The target is a toxin of the RelE/ParE family, part of a type II toxin-antitoxin system from Bacillota. The site considered here is a largely helical surface on which hydrophobic side chains lie among charged ones, interrupted by a short loop.

The target has the sequence: MKFQIELTERADRDLRNIFLYIALDLGSSKNAEKQVNRLWTAIHSLNELPERYRRYEKEPWYSRGIRIFPIDNYVALYIPYTEEQIVRIVMIMYSGRDISEQLNMV

The starting design is a helical minibinder of 77 residues: SKENLINTLAYALRNIEGAYDQIEEIVSKHGGSVSEEARERLKELVEAKDAEEIAKLLAEVLSEDEFRKVIRDLFQQ

Modelled complex:
């Protein structure tokens, strides 16, 4: 049985900002579309076996179930809720960012 | 390039929820020199949901700087 994928308002805004950066700052709407489509497809693949990626090891996020999904130069942070059969996409960031720092801002 | 900006705006209109409902207000915010005739044409194209023609019109009547601001507002709401 497949999980439902739910993007938070922050994760949706992250995808918009990634598109905007590539399209306007790097000057390629085609590359922006390709990257966002790859991110979209990848995060929706979590509808099956969403516990396959490792948990973020620092508290309180480990206890909250935060998991890290690397996609290209990005990471998607998400929480699977097995009883509800929902995967919540919390945020999507460039992989060089400090995960602890970014999670503290939410 | 102008083609890149046109494609970016058309994408935003097709893919961002509520973009058609907001585009006239956003253009009014950034495009103070836009003629009444162009505003009427924009309204017609919005009603038709013709993303490509909206983007082409705005590329014709907005400066590049104004066009970039319109795009950013659509993405960052």

On the target, the site runs from Arg13 and Arg16 through Phe19, Leu20, Ala23, Leu24 and Asp25, turns at Gly27 and Ser28, and continues through Ser29, Glu33 and Val36. The starting binder meets it with helix 1 and helix 5. All structures and effects on binding described here come from a structure prediction model, not from experiment. Each trial alters the best design so far, called the parent, and is judged against it.

Trial 1 makes the change Q76L in binder helix 5, and predicted affinity stays about the same. Glutamine and leucine both rest against target Leu20, while the neighbouring binder Phe75 loses its packing with target Arg16. A more hydrophobic partner for Leu20 brings no net benefit in this setting, and the change is not kept.

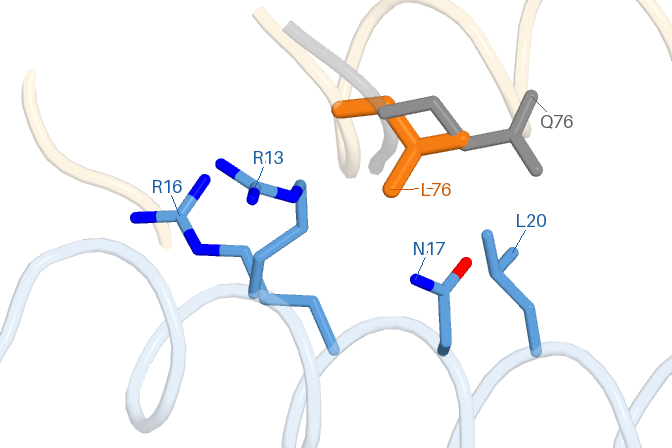
The change Q76L near target Arg13, Arg16, Asn17 and Leu20, with the old side chain in gray, the new one in orange and target residues in blue. The close-ups each come from a single predicted structure, whose polar contacts are dashed; the text goes by what most predictions agree on, which may be fewer bonds.

Trial 2 introduces Q77E at the binder's C-terminus and yields a poorer predicted binder. Both side chains only graze target Arg16. A negative charge near an arginine might seem attractive, but no salt bridge appears, and the contacts do not explain the loss. The starting design remains the parent.

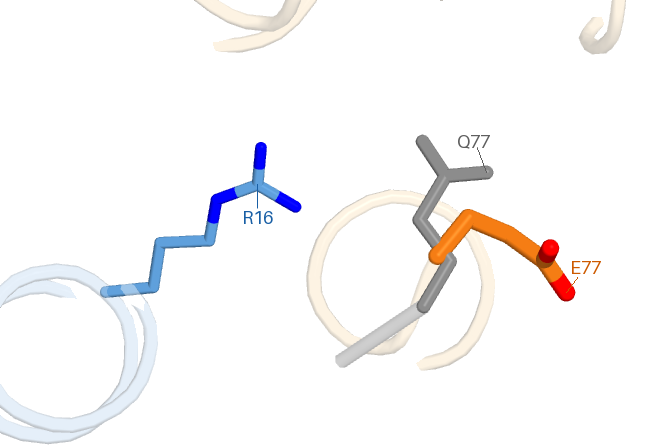
The change Q77E beside target Arg16.

With T8A in helix 1, trial 3, the modelled interface improves. Binder Thr8 lies at the edge of contact with target Phe19, Ala23, Leu24 and Ser29, whereas alanine brushes only Phe19 and Ser29. One turn away, the backbone of binder Asn4 gains a hydrogen bond to target Ser29. Alanine is smaller than the β-branched threonine and better suited to a helix, so it plausibly lets helix 1 settle more closely onto the site. T8A is carried forward.

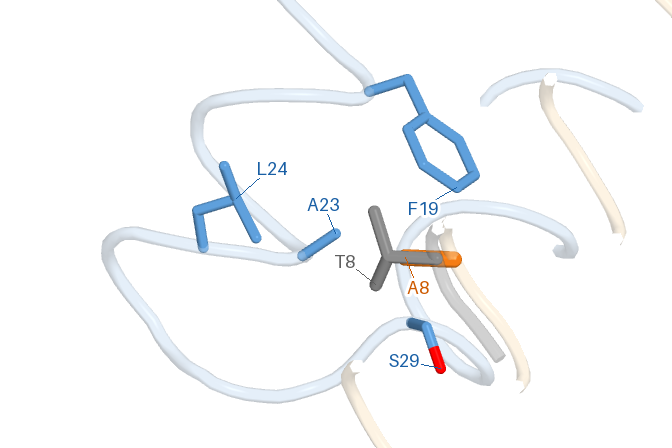
The change T8A among target Phe19, Ala23, Leu24 and Ser29.

Trial 4 tests Y11F, further along helix 1, and leaves predicted affinity essentially unchanged. Phenylalanine lies against target Phe19 and Glu33 just as tyrosine does, which suggests that the hydroxyl adds little to this contact. The parent keeps Tyr11.

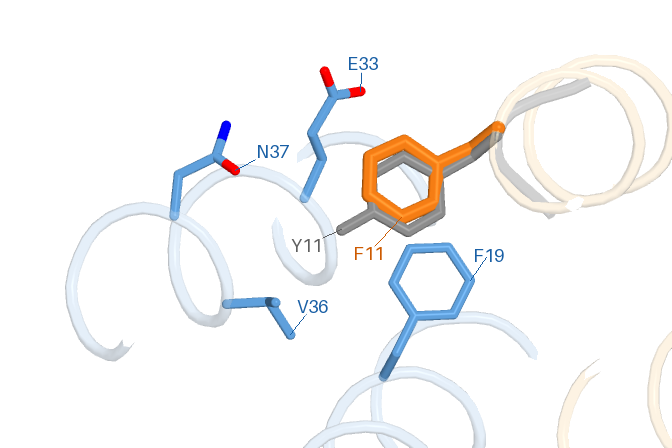
The change Y11F with target Phe19, Glu33, Val36 and Asn37.

In trial 5, R68K in helix 5 gives a predicted binder on a par with the parent. Binder Arg68 donates a hydrogen bond to the backbone of target Leu24, while lysine keeps the positive charge but hardly reaches that residue. The bond therefore appears dispensable, although the change is not adopted here.

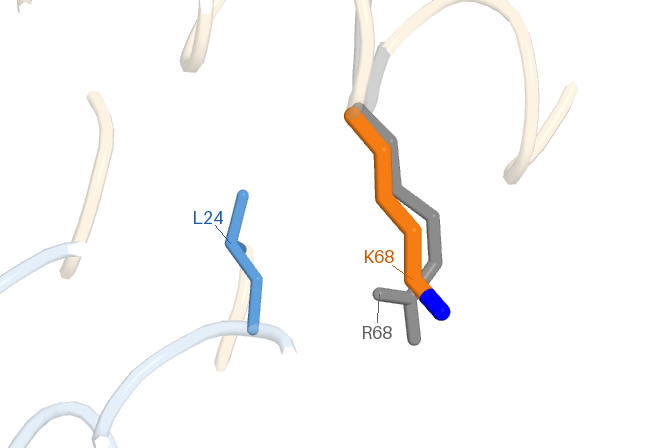
The change R68K next to target Leu24.

Trial 6 places F75W in helix 5, and the modelled interface deteriorates sharply. In the parent, Phe75 nestles against target Arg16, Phe19 and Leu20, and its backbone forms a hydrogen bond with Arg16. With tryptophan the binder cannot be placed reliably on the target, so there are no new contacts to compare. The larger indole may simply not fit, and the change is discarded.

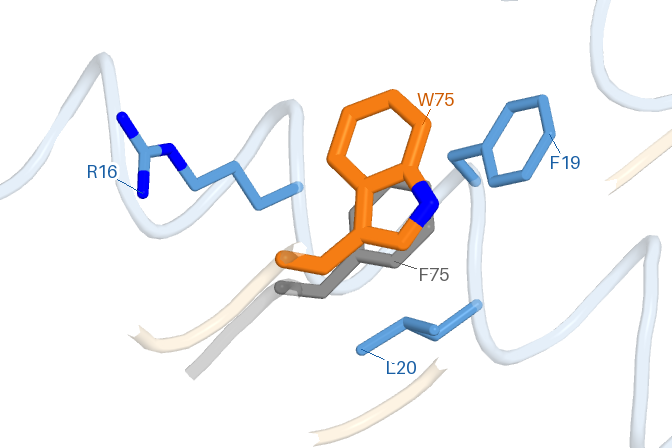
The change F75W with target Arg16, Phe19 and Leu20.

Trial 7 tries F75Y at the same position, and predicted affinity decreases greatly. Tyrosine still meets target Arg16, Phe19 and Leu20, but the backbone hydrogen bond to Arg16 disappears, as does the one between the backbone of binder Asn4 and target Ser29. Losses on both helices suggest that accommodating the extra hydroxyl shifts the whole binder. Taken with tryptophan, this points to little room for anything larger than phenylalanine, which stays in the parent.

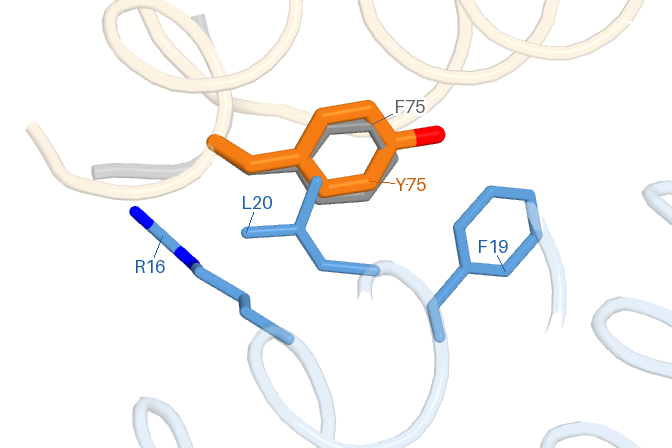
The change F75Y with target Arg16, Phe19 and Leu20.

Trial 8 combines R68K with F75M, and the result is a better predicted binder. Binder Met75 preserves the packing with target Arg16, Phe19 and Leu20 as well as the backbone hydrogen bond to Arg16. Binder Lys68 again gives up the bond to target Leu24, and Ile16, in a binder loop, comes to rest on target Arg16. A slender, flexible methionine may follow this surface better than a rigid ring. The neutral result for R68K alone is consistent with that reading, but F75M is not tested by itself, so the gain belongs to the pair. Both changes enter the parent.

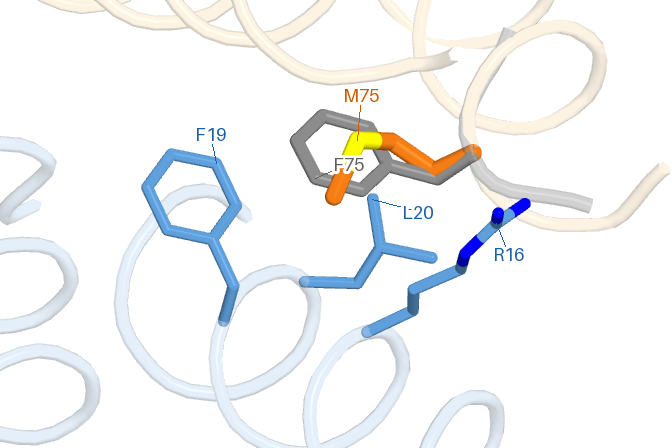
The change F75M with target Arg16, Phe19 and Leu20.

In trial 9, K69A in helix 5 is expected neither to help nor to hurt. Neither lysine nor alanine makes a lasting contact with the target, so even on an interface helix this side chain seems to matter little. The parent is unchanged.

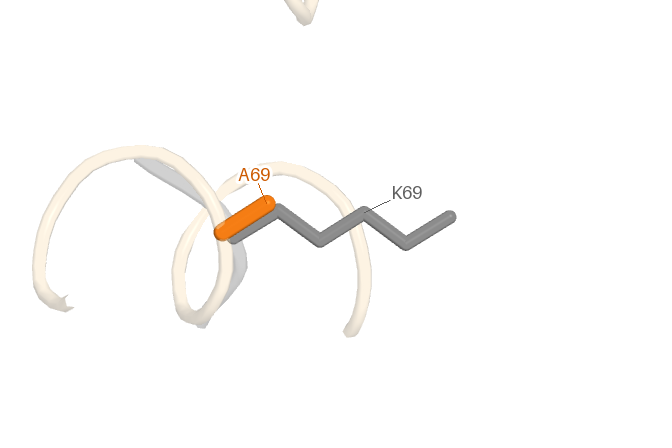
The change K69A, with no target residue close enough to be drawn.

Trial 10 pairs N4H with Y11L in helix 1 and produces a far poorer predicted binder. In the parent, Asn4 forms hydrogen bonds with the backbone of target Ala23 and Ser29, with further bonding to Ser29, while Tyr11 leans on target Phe19 and Glu33. The variant has no dependable bound arrangement. Histidine may be unable to reproduce the geometry of the asparagine amide, and leucine removes an aromatic surface, but this trial cannot separate the two effects. Neither change is kept.

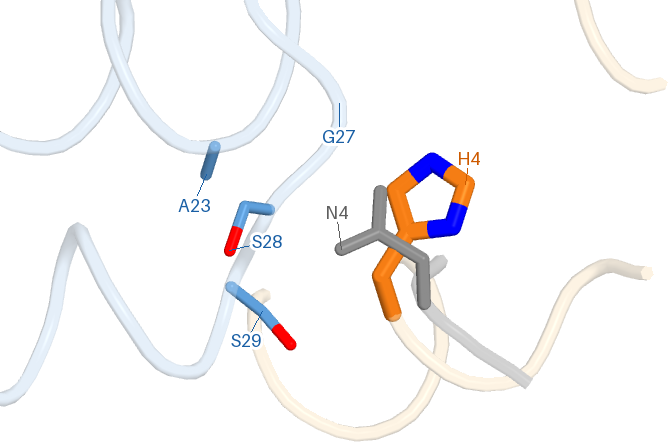
The change N4H near target Ala23, Gly27, Ser28 and Ser29.

Trial 11 returns to Q76L, now on a parent carrying T8A, R68K and F75M, and predicted affinity increases. Binder Gln76 packs only with target Leu20. Leucine keeps that contact, adds packing against target Arg13 and gains a hydrogen bond from its backbone to the same arginine. The identical change is neutral in trial 1, where it does not engage Arg13, so the intervening changes probably position the end of helix 5 differently. The value of a substitution can thus depend on its background, and Q76L is now carried forward.

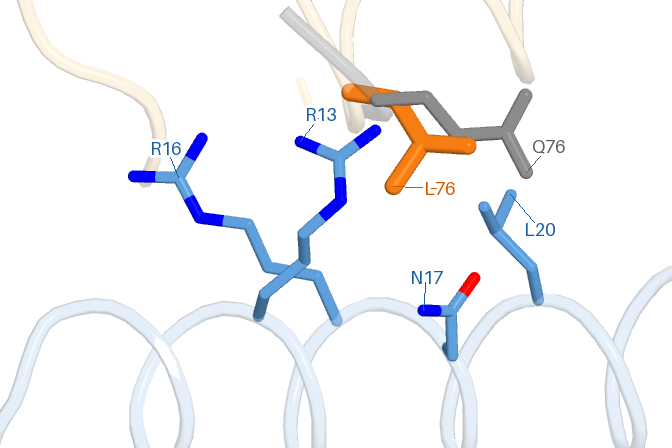
The change Q76L with target Arg13, Arg16, Asn17 and Leu20.

In trial 12, N4S and L5M together in helix 1 make the modelled interface deteriorate severely. Binder Ser4 bonds to the backbone of target Gly27 and Ser29, but lacks the asparagine's bond to Ala23, its additional bond to Ser29 and its packing against Gly27. Binder Met5 loses the faint contact that leucine has with target Leu24. The shorter serine may span this turn of the target less well, although the second change could also contribute. Both are dropped.

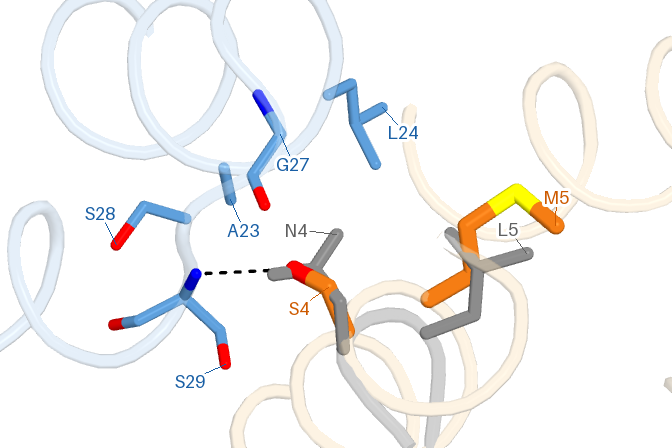
The changes N4S and L5M near target Ala23, Leu24, Gly27, Ser28 and Ser29.

Trial 13 brings I71Y and R72F into helix 5, and predicted affinity decreases steeply. In the parent, Ile71 sits against target Leu24, and Arg72 lies along target Leu20 while forming a salt bridge with Asp25. No trustworthy complex emerges for the variant. Phenylalanine cannot supply the charge pair, and two adjacent rings may crowd the target helix, but the share of each change is unknown. The parent stands.

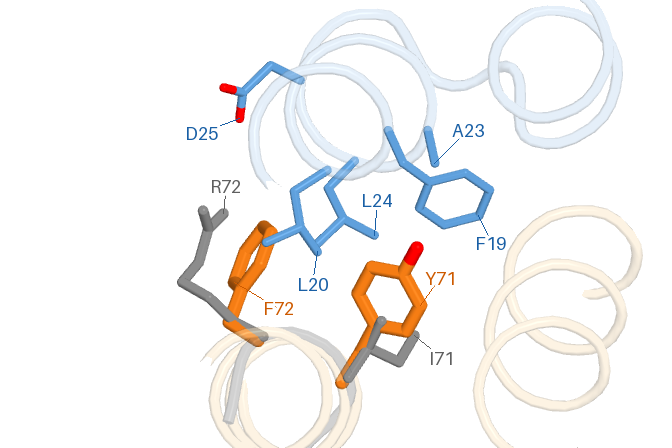
The changes I71Y and R72F, with the variant laid onto the parent's pose, beside target Phe19, Leu20, Ala23, Leu24 and Asp25.

Trial 14 joins E36D in helix 3 to F67L in helix 5, and the modelled interface fares about as well as the parent's. Neither binder position holds a steady contact with the target before or after. The hydrogen bond from the backbone of binder Leu76 to target Arg13 is lost without evident cost, which suggests that it is not essential. The changes are not retained.

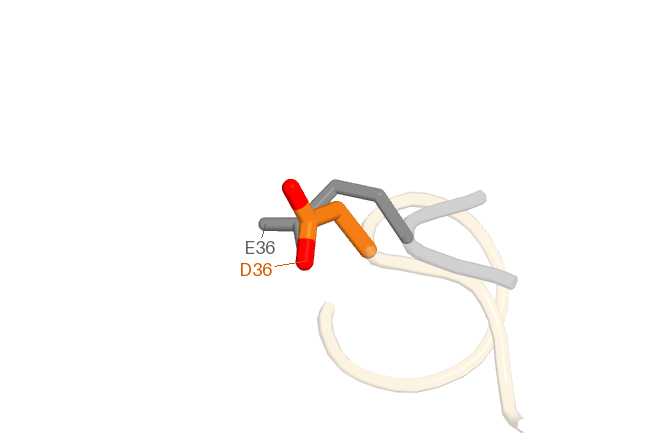
The change E36D, with no target residue near enough to appear.

In trial 15, Y11L on its own is expected to hurt binding. Leucine still contacts target Phe19 and Glu33, and binder Asn7 even gains a hydrogen bond to target Ser29, so the contacts alone do not account for the decline. Since phenylalanine is tolerated here in trial 4, a reasonable inference is that a flat aromatic ring covers this patch better than a branched aliphatic group. The binder keeps Tyr11.

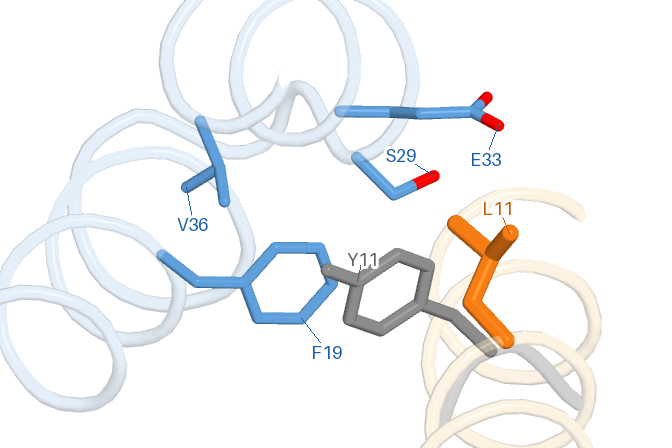
The change Y11L with target Phe19, Ser29, Glu33 and Val36.

Trial 16 combines Y11F with the loop change I16V, and predicted affinity decreases. Binder Phe11 maintains the contacts with target Phe19 and Glu33, but the shorter Val16 only skims target Arg16, and binder Leu76 loses both its packing and its backbone hydrogen bond with target Arg13. The earlier tolerance of Y11F casts suspicion on the valine, though that result comes from a different parent and I16V is not isolated. Both changes are set aside.

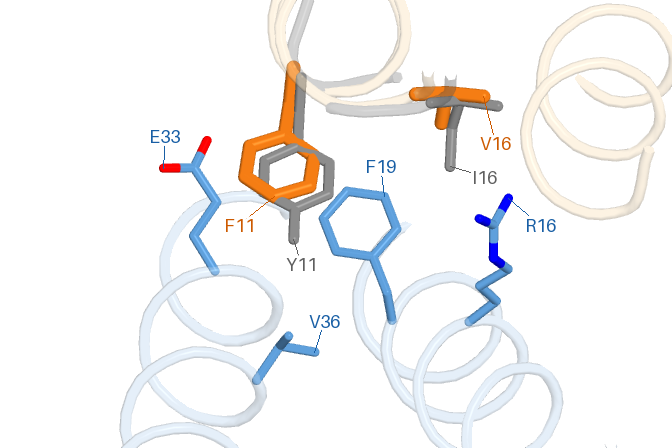
The changes Y11F and I16V with target Arg16, Phe19, Glu33 and Val36.

Trial 17 makes L62M in a binder loop, with no appreciable effect on predicted affinity. One hydrophobic side chain replaces another at a position that has no persistent contact with the target, and the parent stays as it is.

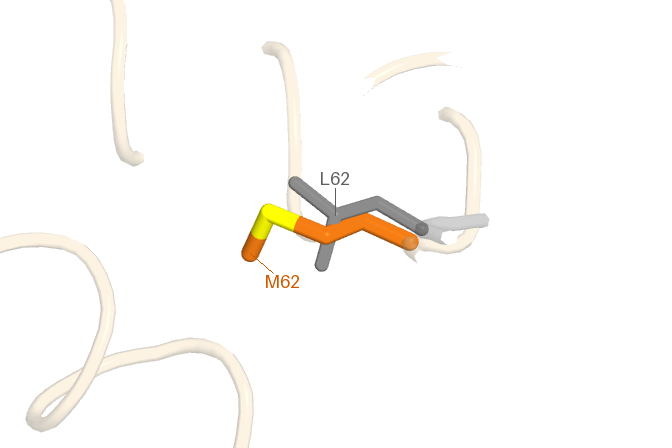
The change L62M, with no target residue close enough to be shown.

Trial 18 couples E36D in helix 3 with V61T in helix 4 and gives a comparable predicted binder. Neither position engages the target steadily in either form, which fits the lack of effect. Neither change is adopted.

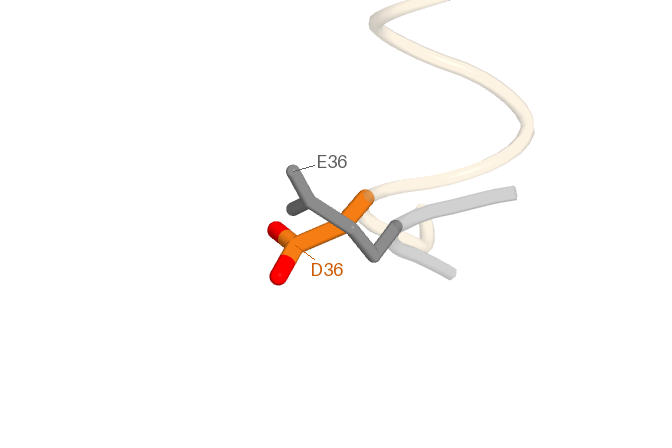
The change E36D, with no target residue within drawing range.

The best design overall is the one from trial 11, which carries T8A, R68K, F75M and Q76L. It is a far better predicted binder than the starting design, and its interface is modelled with confidence.

Its sequence is: SKENLINALAYALRNIEGAYDQIEEIVSKHGGSVSEEARERLKELVEAKDAEEIAKLLAEVLSEDEFKKVIRDLMLQ

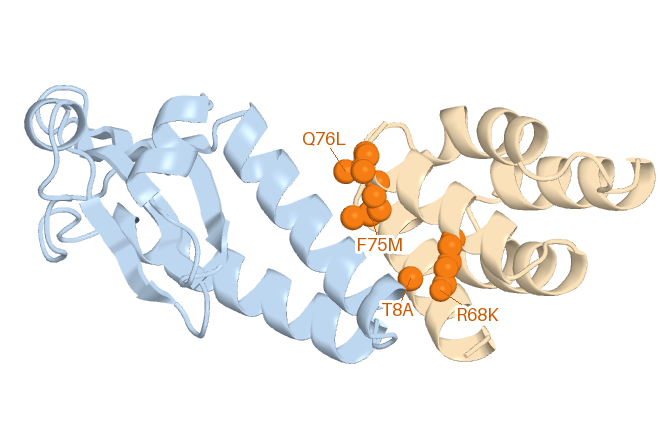
The whole final complex, with the target in pale blue, the binder in pale orange and the side chains that differ from the start as orange spheres.

The predictions favor a binder that covers target Phe19, Leu20 and Leu24 with closely fitting side chains and places polar contacts at the margins of that patch. On binder helix 1, they favor asparagine at position 4 to bond with the backbone of target Ala23 and Ser29, a small alanine at position 8 against target Phe19, and an aromatic ring at position 11 over target Phe19 and Glu33. Binder Ile16 adds a loop contact with target Arg16.

On helix 5, the favored design sets Lys68 and Ile71 against target Leu24, and Arg72 both covers target Leu20 and pairs with Asp25. Positions 75 and 76 are best served by hydrophobic side chains of moderate size, with methionine against target Arg16, Phe19 and Leu20 and, in that background, leucine against target Arg13 and Leu20.

The predictions disfavor tyrosine or tryptophan at binder position 75, leucine at 11 and glutamate at 77. They also argue against replacing Asn4, shortening Ile16 or putting aromatic rings at 71 and 72, although that evidence comes only from paired changes. The substitutions tried at positions with no steady target contact are expected to make little difference to binding.